Biochemist: The target is hydrogenase assembly protein HupF from Ktedonobacterales: MSKQQCHRNDEHCITCSDEAWPGRILTIDSEAGLAIVQAEQADEEAEVDITLLDQIEPGTQVLVHGGVAISTLEDVLE

The starting minibinder is: SEEEEIIREMKRILKRFLLEKLKEAESPEEFRRLREATLKILDTFKRILDDLKENGPGTFREFWEEFKELLR

Here is the predicted structure of the unmutated complex.
């Protein structure tokens, strides 16, 4: 959370939003259970916890809420 | 292995629960509370994972069933 790029919710800050946002994984730190995720709807990146996801790779699209990737977009569409 | 299967099941249940709660939220306050709850649930899950790795699945199974009840 402390590595998010925005500091106010009224300045087009998707990654600071209380709502879920779609993102794409850029890099993965499997040992830490973290990833850098690029928001799909804005030029923003955030450090996101990926503990709940299995077998993901850079490029995977995810749904992020509360700084946590809670699903892949592929799984949401089922 | 049994441990891996339990962890996979836990992840599936948690993801379903969080997604369902996200779909139910309608106000900014509800979204904020869900965000906070998501972080707390994740912290709890990580502690459960550490315990499972240390102690194995034996005694953990009873706890897991109770935990699923709380998330229902």
């Amino acid at each position: 959370m402390s590595k998010q790029q925005c500091h106010r919710n009224d300045e087009h800050c998707i990654t600071c939003s209380d709502e879920a946002w779609p993102g794409r994984i850029l890099t993965i730190d499997s040992e830490a259970g973290l990833a850098i995720v690029q928001a799909e709807q804005a030029d923003e990146e955030a450090e996101v916890d990926i503990t709940l996801l299995d077998q993901i790779e850079p490029g995977t699209q995810v749904l992020v809420h509360g700084g946590v990737a809670i699903s892949t977009l592929e799984d949401v569409l089922e | 292995s049994e441990e891996e299967e339990i962890i996979r099941e836990m992840k599936r249940i948690l993801k379903r629960f969080l997604l369902e709660k996200l779909k139910e939220a309608e106000s900014p306050e509800e979204f904020r509370r869900l965000r906070e709850a998501t972080l707390k649930i994740l912290d709890t899950f990580k502690r459960i994972l550490d315990d499972l790795k240390e102690n194995g699945p034996g005694t953990f199974r009873e706890f897991w069933e109770e935990f699923k009840e709380l998330l229902r």

Every structure and binding outcome we discuss is computed rather than measured.

The first step changes the binder by F31->L and R35->K. Is this variant predicted to bind more strongly than the starting design?

Structural biologist: Yes, more strongly, so it becomes the running best. On the binder's second helix, L31 still lies against target D18 and E19. K35 keeps arginine's salt bridge to D18 and adds a hydrogen bond to the target's C16 backbone. That may help, though neither change is tested alone.

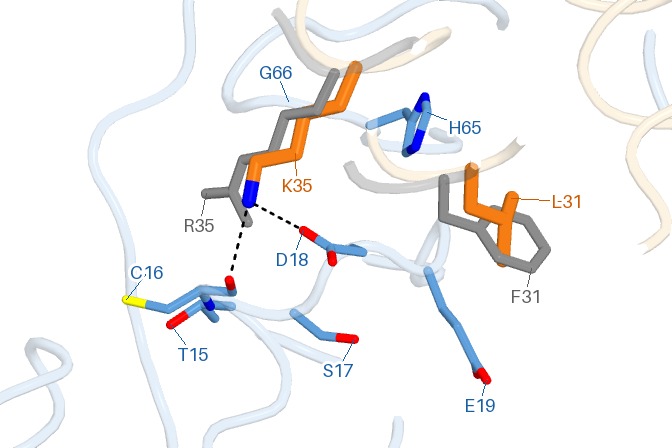
R35->K and F31->L near target C16, D18 and E19, with old side chains gray, new ones orange and target residues blue. Here and below, any dashes link polar atoms that lie close in one sampled model; the text follows the consensus of the predictions, so the two can differ.

Biochemist: Are K15->L and T38->P expected to make binding worse?

Structural biologist: Yes, far worse, with no reliable binding arrangement. In the running best, K15 touches target L52 and I70, and T38 touches target V68. Proline may disrupt the second helix.

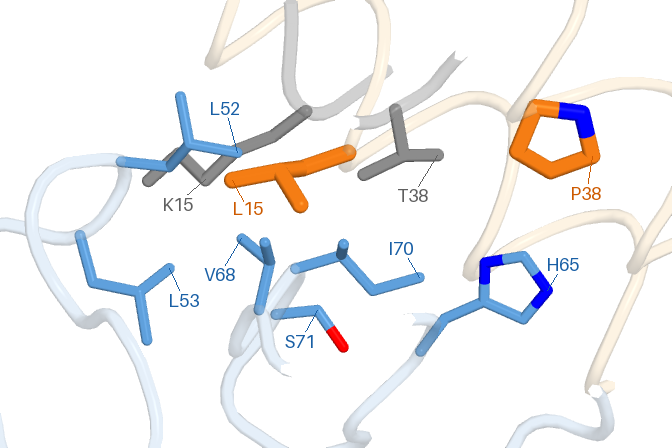
K15->L and T38->P near target L52, V68 and I70.

Biochemist: Is the combination of L31->I, L34->V and K46->R a predicted improvement?

Structural biologist: No, a large step backward, and its placement is uncertain. L31 and L34 normally meet target D18, E19 and H65, while K46 pairs with target D49. Arginine keeps that charge, but beta-branched isoleucine and valine may suit the helix less well.

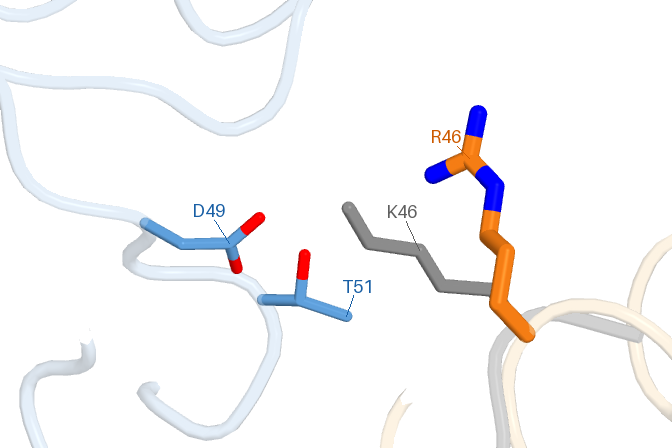
K46->R overlaid on the earlier pose, near target D49 and T51.

Biochemist: Do L18->R and K35->M give a stronger predicted binder?

Structural biologist: No, much weaker, without a convincing pose. Arginine puts a charge where leucine meets the target's hydrophobic I70, and methionine cannot keep the salt bridge to target D18. Either could be costly.

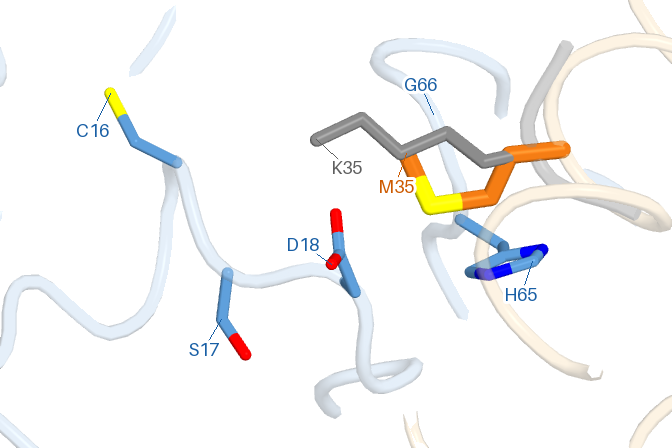
K35->M overlaid on the earlier pose, near target C16, D18 and G66.

Biochemist: Should we expect worse binding from K15->R and K23->R?

Structural biologist: No, the prediction is better, and both first-helix changes carry forward. R15 retains contact with target L52 and I70 and adds a hydrogen bond to L52's backbone. Where K23 only grazes target V76, R23 bonds to its backbone. Arginine's reach and extra donors plausibly suit both sites.

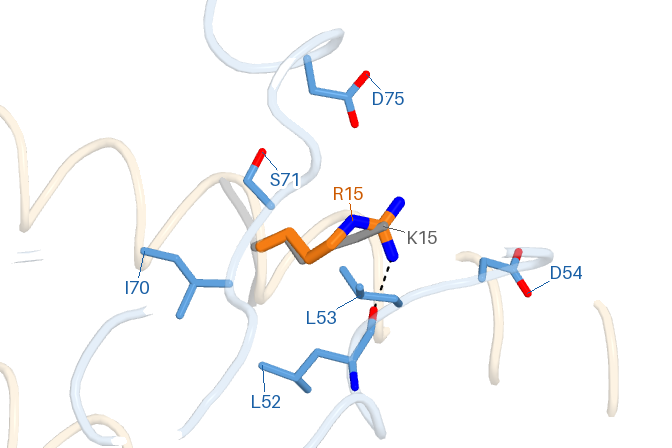
K15->R near target L52, D54 and I70.

Biochemist: Do T38->I and L42->A improve on the running best in the model?

Structural biologist: No, they set it back. I38 reaches beyond target V68 to H65 and I70, but A42 keeps only V68, giving up leucine's contacts with target D49, T51 and L52. The lost packing may outweigh the gain.

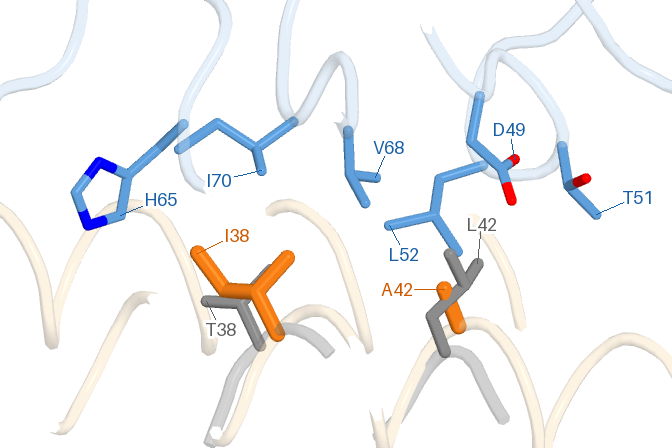
L42->A and T38->I near target T51, L52, H65 and V68.

Biochemist: Is modelled binding stronger with K11->Y and L34->Y?

Structural biologist: No, far weaker, and no dependable complex emerges. K11 ordinarily hydrogen-bonds to the target's T51 backbone, and L34 rests on target H65. Bulky rings may fit these places poorly.

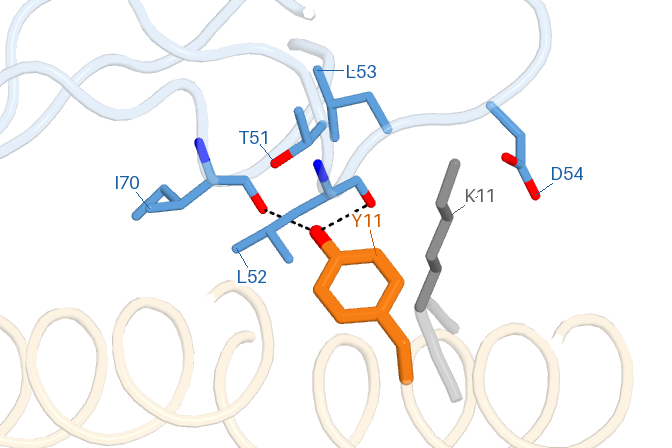
K11->Y near target T51, L52 and D54.

Biochemist: Is the variant with T38->I and F45->M predicted to bind worse?

Structural biologist: Yes, worse. M45 touches target T51 and L52 as phenylalanine does, and I38 adds target H65. However, binder K35 stops packing against target D18, as in the previous I38 variant, so isoleucine may disturb its neighbors.

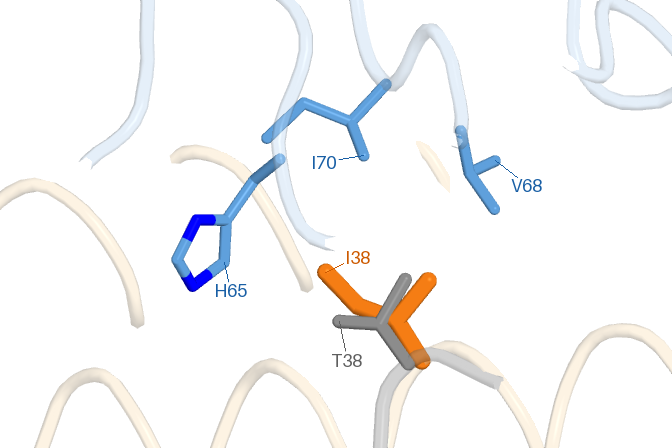
T38->I near target H65, V68 and I70.

Biochemist: Would R8->G with R15->F be a computed improvement?

Structural biologist: No, a major setback, leaving the pose unresolved. Glycine removes the side chain touching target D54 and may loosen the first helix. Phenylalanine cannot supply R15's hydrogen bond to target L52.

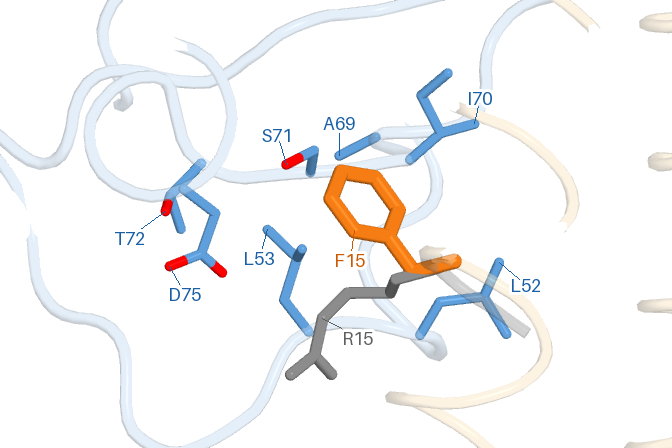
R15->F overlaid on the earlier pose, near target L52 and I70.

Biochemist: Do L22->K and L42->V strengthen predicted binding?

Structural biologist: No, they weaken it. K22 keeps target A20 but loses L63 and H65, while V42 keeps target L52 and V68 but loses D49 and T51. Leucine seems to cover these surfaces better than a charged or shorter side chain.

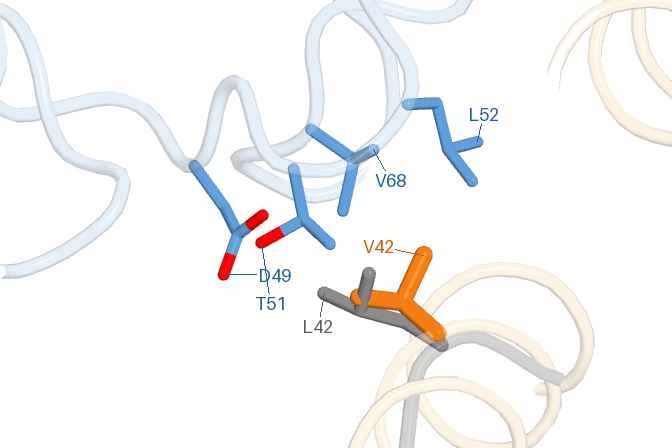
L42->V near target D49, T51, L52 and V68.

Biochemist: Does the model have T38->E with L42->Y binding worse?

Structural biologist: Yes, far worse, despite new hydrogen bonds from E38 to target H65 and from Y42 to target D49 and T51. Position 38 leaves target V68, and binder F45 and K46 stop packing against T51. The polar bonds may not repay that loss and the cost of shedding water.

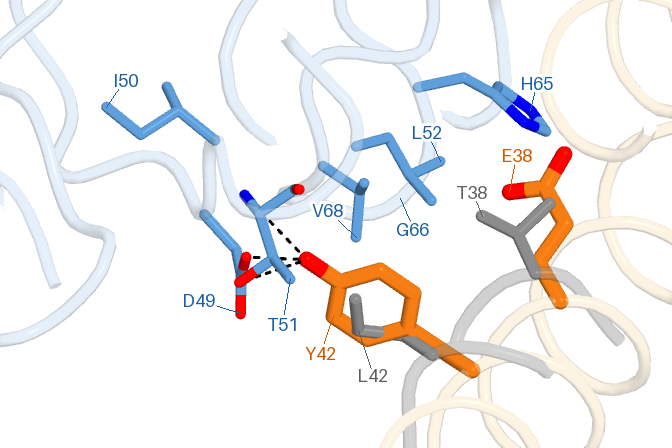
L42->Y and T38->E near target D49, T51, H65 and V68.

Biochemist: Are L19->V, T38->I and L39->R together predicted to be an improvement?

Structural biologist: No, a big step backward. The binder shifts, position 19 trades target V76 for I70, I38 only skims target V68, and R39 finds no steady partner. Binder L18 also loses I70, and R23 its bond to V76, suggesting a poorer overall fit.

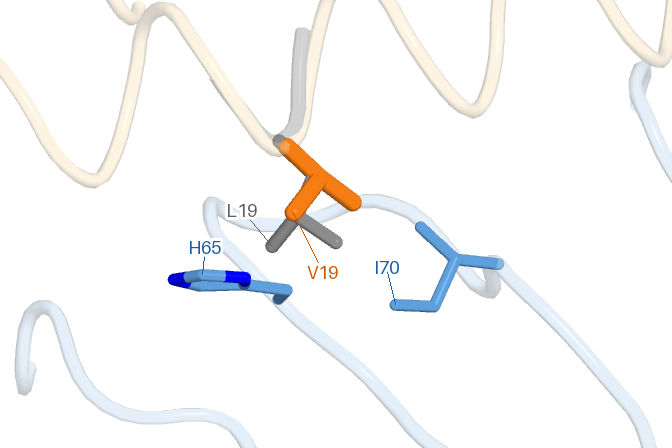
L19->V near target H65 and I70, with the old binder overlaid on the new pose.

Biochemist: Is stronger binding expected from K11->D and L49->A?

Structural biologist: No, the prediction is much weaker, with no trustworthy pose. L49 only brushes target T51, so suspicion falls on aspartate, which cannot donate lysine's hydrogen bond to T51 and may repel target D54.

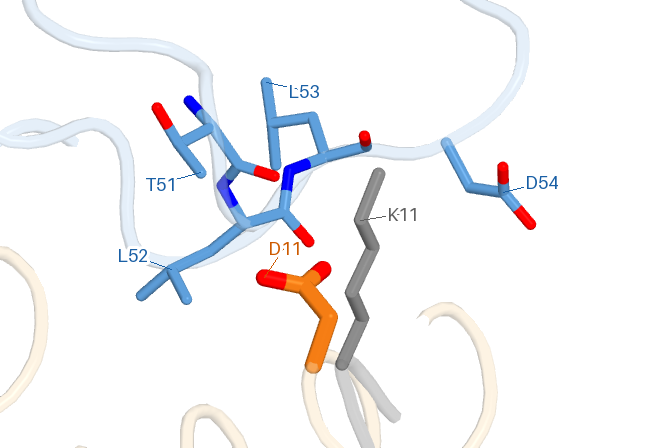
K11->D overlaid on the earlier pose, near target T51 and D54.

Biochemist: Do R8->Y, L31->Q and K46->A worsen computed binding?

Structural biologist: Yes, greatly, and the binder cannot be placed reliably. Alanine removes the salt bridge to target D49, tyrosine removes a positive charge beside target D54, and glutamine replaces the leucine against target E19. Their separate costs are unknown.

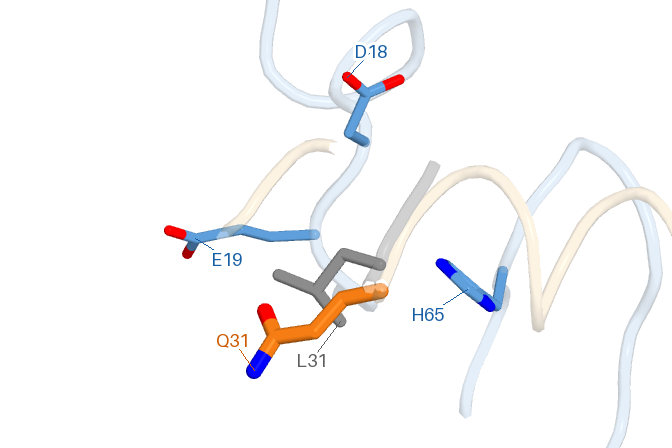
L31->Q overlaid on the earlier pose, near target D18, E19 and H65.

Biochemist: Does the model rate L19->V, L39->R and L49->Q as an improvement?

Structural biologist: Yes, an improvement, and this becomes the running best. V19 keeps target V76 and adds I70. Where L39 hardly reaches target G66 and V68, R39 hydrogen-bonds to G66's backbone and lies against V68. Q49 remains marginal. V19 and R39 also appear in the shifted variant, which suggests I38 is the trouble there, although position 49 differs too.

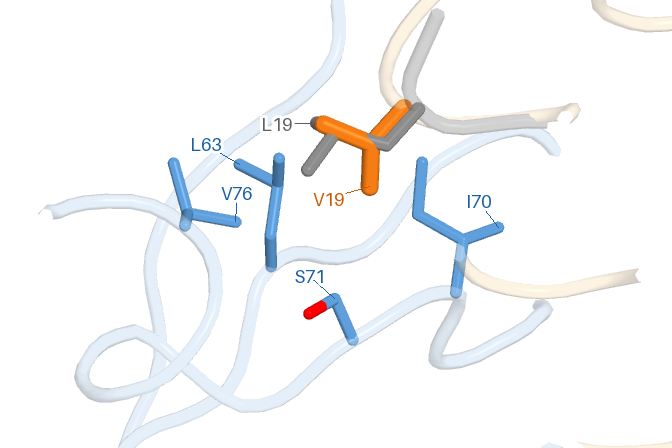
L19->V near target L63, I70 and V76.

Biochemist: Do E26->S and T44->L make a stronger predicted binder?

Structural biologist: No, a roughly equivalent one, so the running best stays. Neither loop position 26 nor second-helix position 44 steadily touches the target, before or after.

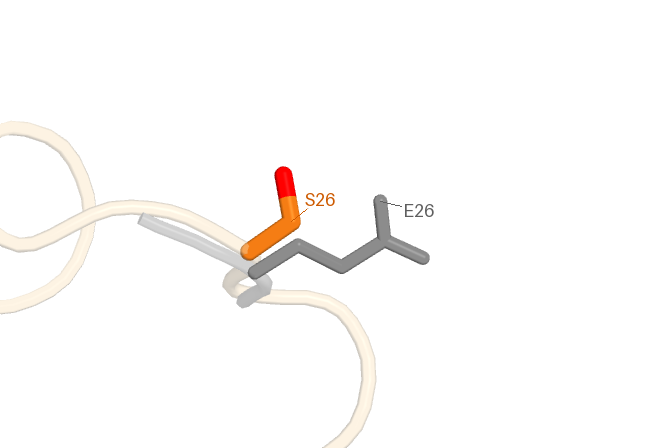
E26->S, with no target residue close enough to draw.

Biochemist: Is L42->A with T44->L expected to bind worse?

Structural biologist: Yes, worse. A42 again loses target D49, T51 and L52, keeping only V68. Since L44 makes no steady contact and looks neutral in the previous step, shrinking L42 is the likely cause.

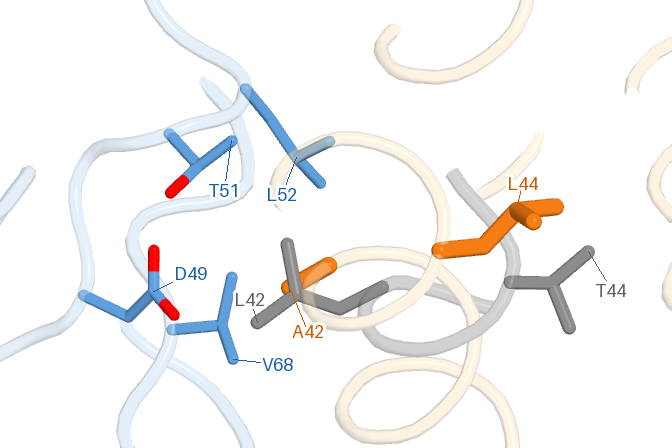
L42->A and T44->L, with target D49, T51, L52 and V68.

Biochemist: Is predicted binding stronger with L34->K and F45->L?

Structural biologist: No, far weaker, with no well-defined pose. Lysine brings charge to leucine's contact with target H65, and L45 offers less surface than phenylalanine to target T51 and L52. Either may undermine the packing.

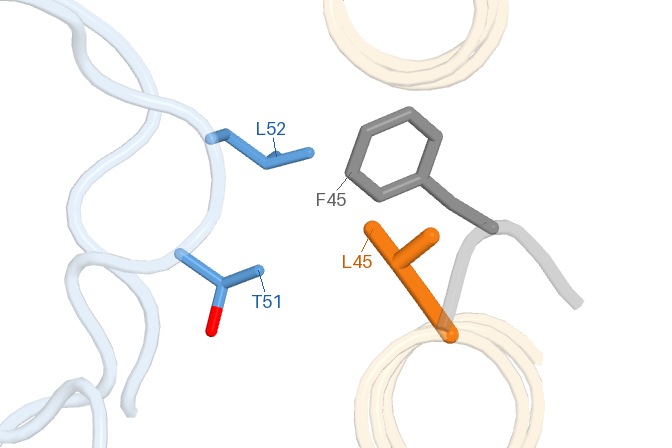
F45->L near target T51 and L52.

Biochemist: Which design is best overall?

Structural biologist: The one carrying K15->R, L19->V, K23->R, F31->L, R35->K, L39->R and L49->Q. It is predicted to bind far better than the start, with a confidently modelled interface: SEEEEIIREMKRILRRFLVEKLREAESPEELRRLKEATRKILDTFKRIQDDLKENGPGTFREFWEEFKELLR

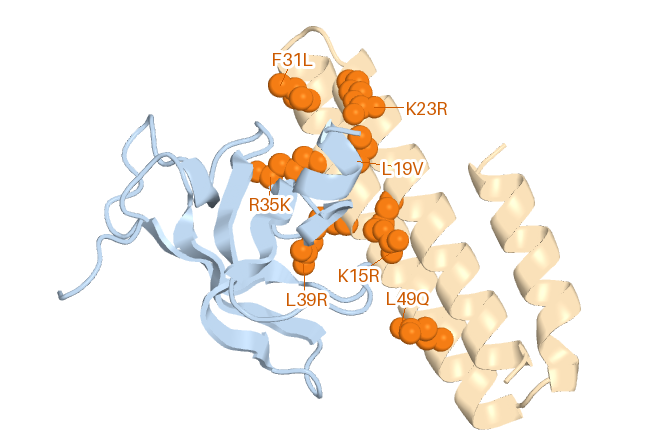
The final complex, with the target pale blue, the binder pale orange and changed side chains as orange spheres.

Biochemist: What does this target want from a binder?

Structural biologist: The predictions favor a closely fitted hydrophobic center. Binder L14, L42 and F45 cover target L52, binder L18 and V19 cover target I70, and binder L22 and L34 meet target H65. Leucine looks preferable at 42, as does small threonine at 38, against target V68.

Around that center, they favor long, positive side chains. Binder K11 and R15 pair with target D54, binder R32 and K35 with target D18, and binder K46 with target D49. K11, R15, R23 and R39 also hydrogen-bond to the target's backbone.

Because the changes come in groups, individual preferences are inferences. Still, the predictions argue against shrinking L42, replacing T38 with isoleucine, glutamate or proline, putting charge into the hydrophobic center, or stripping positive charge from its rim.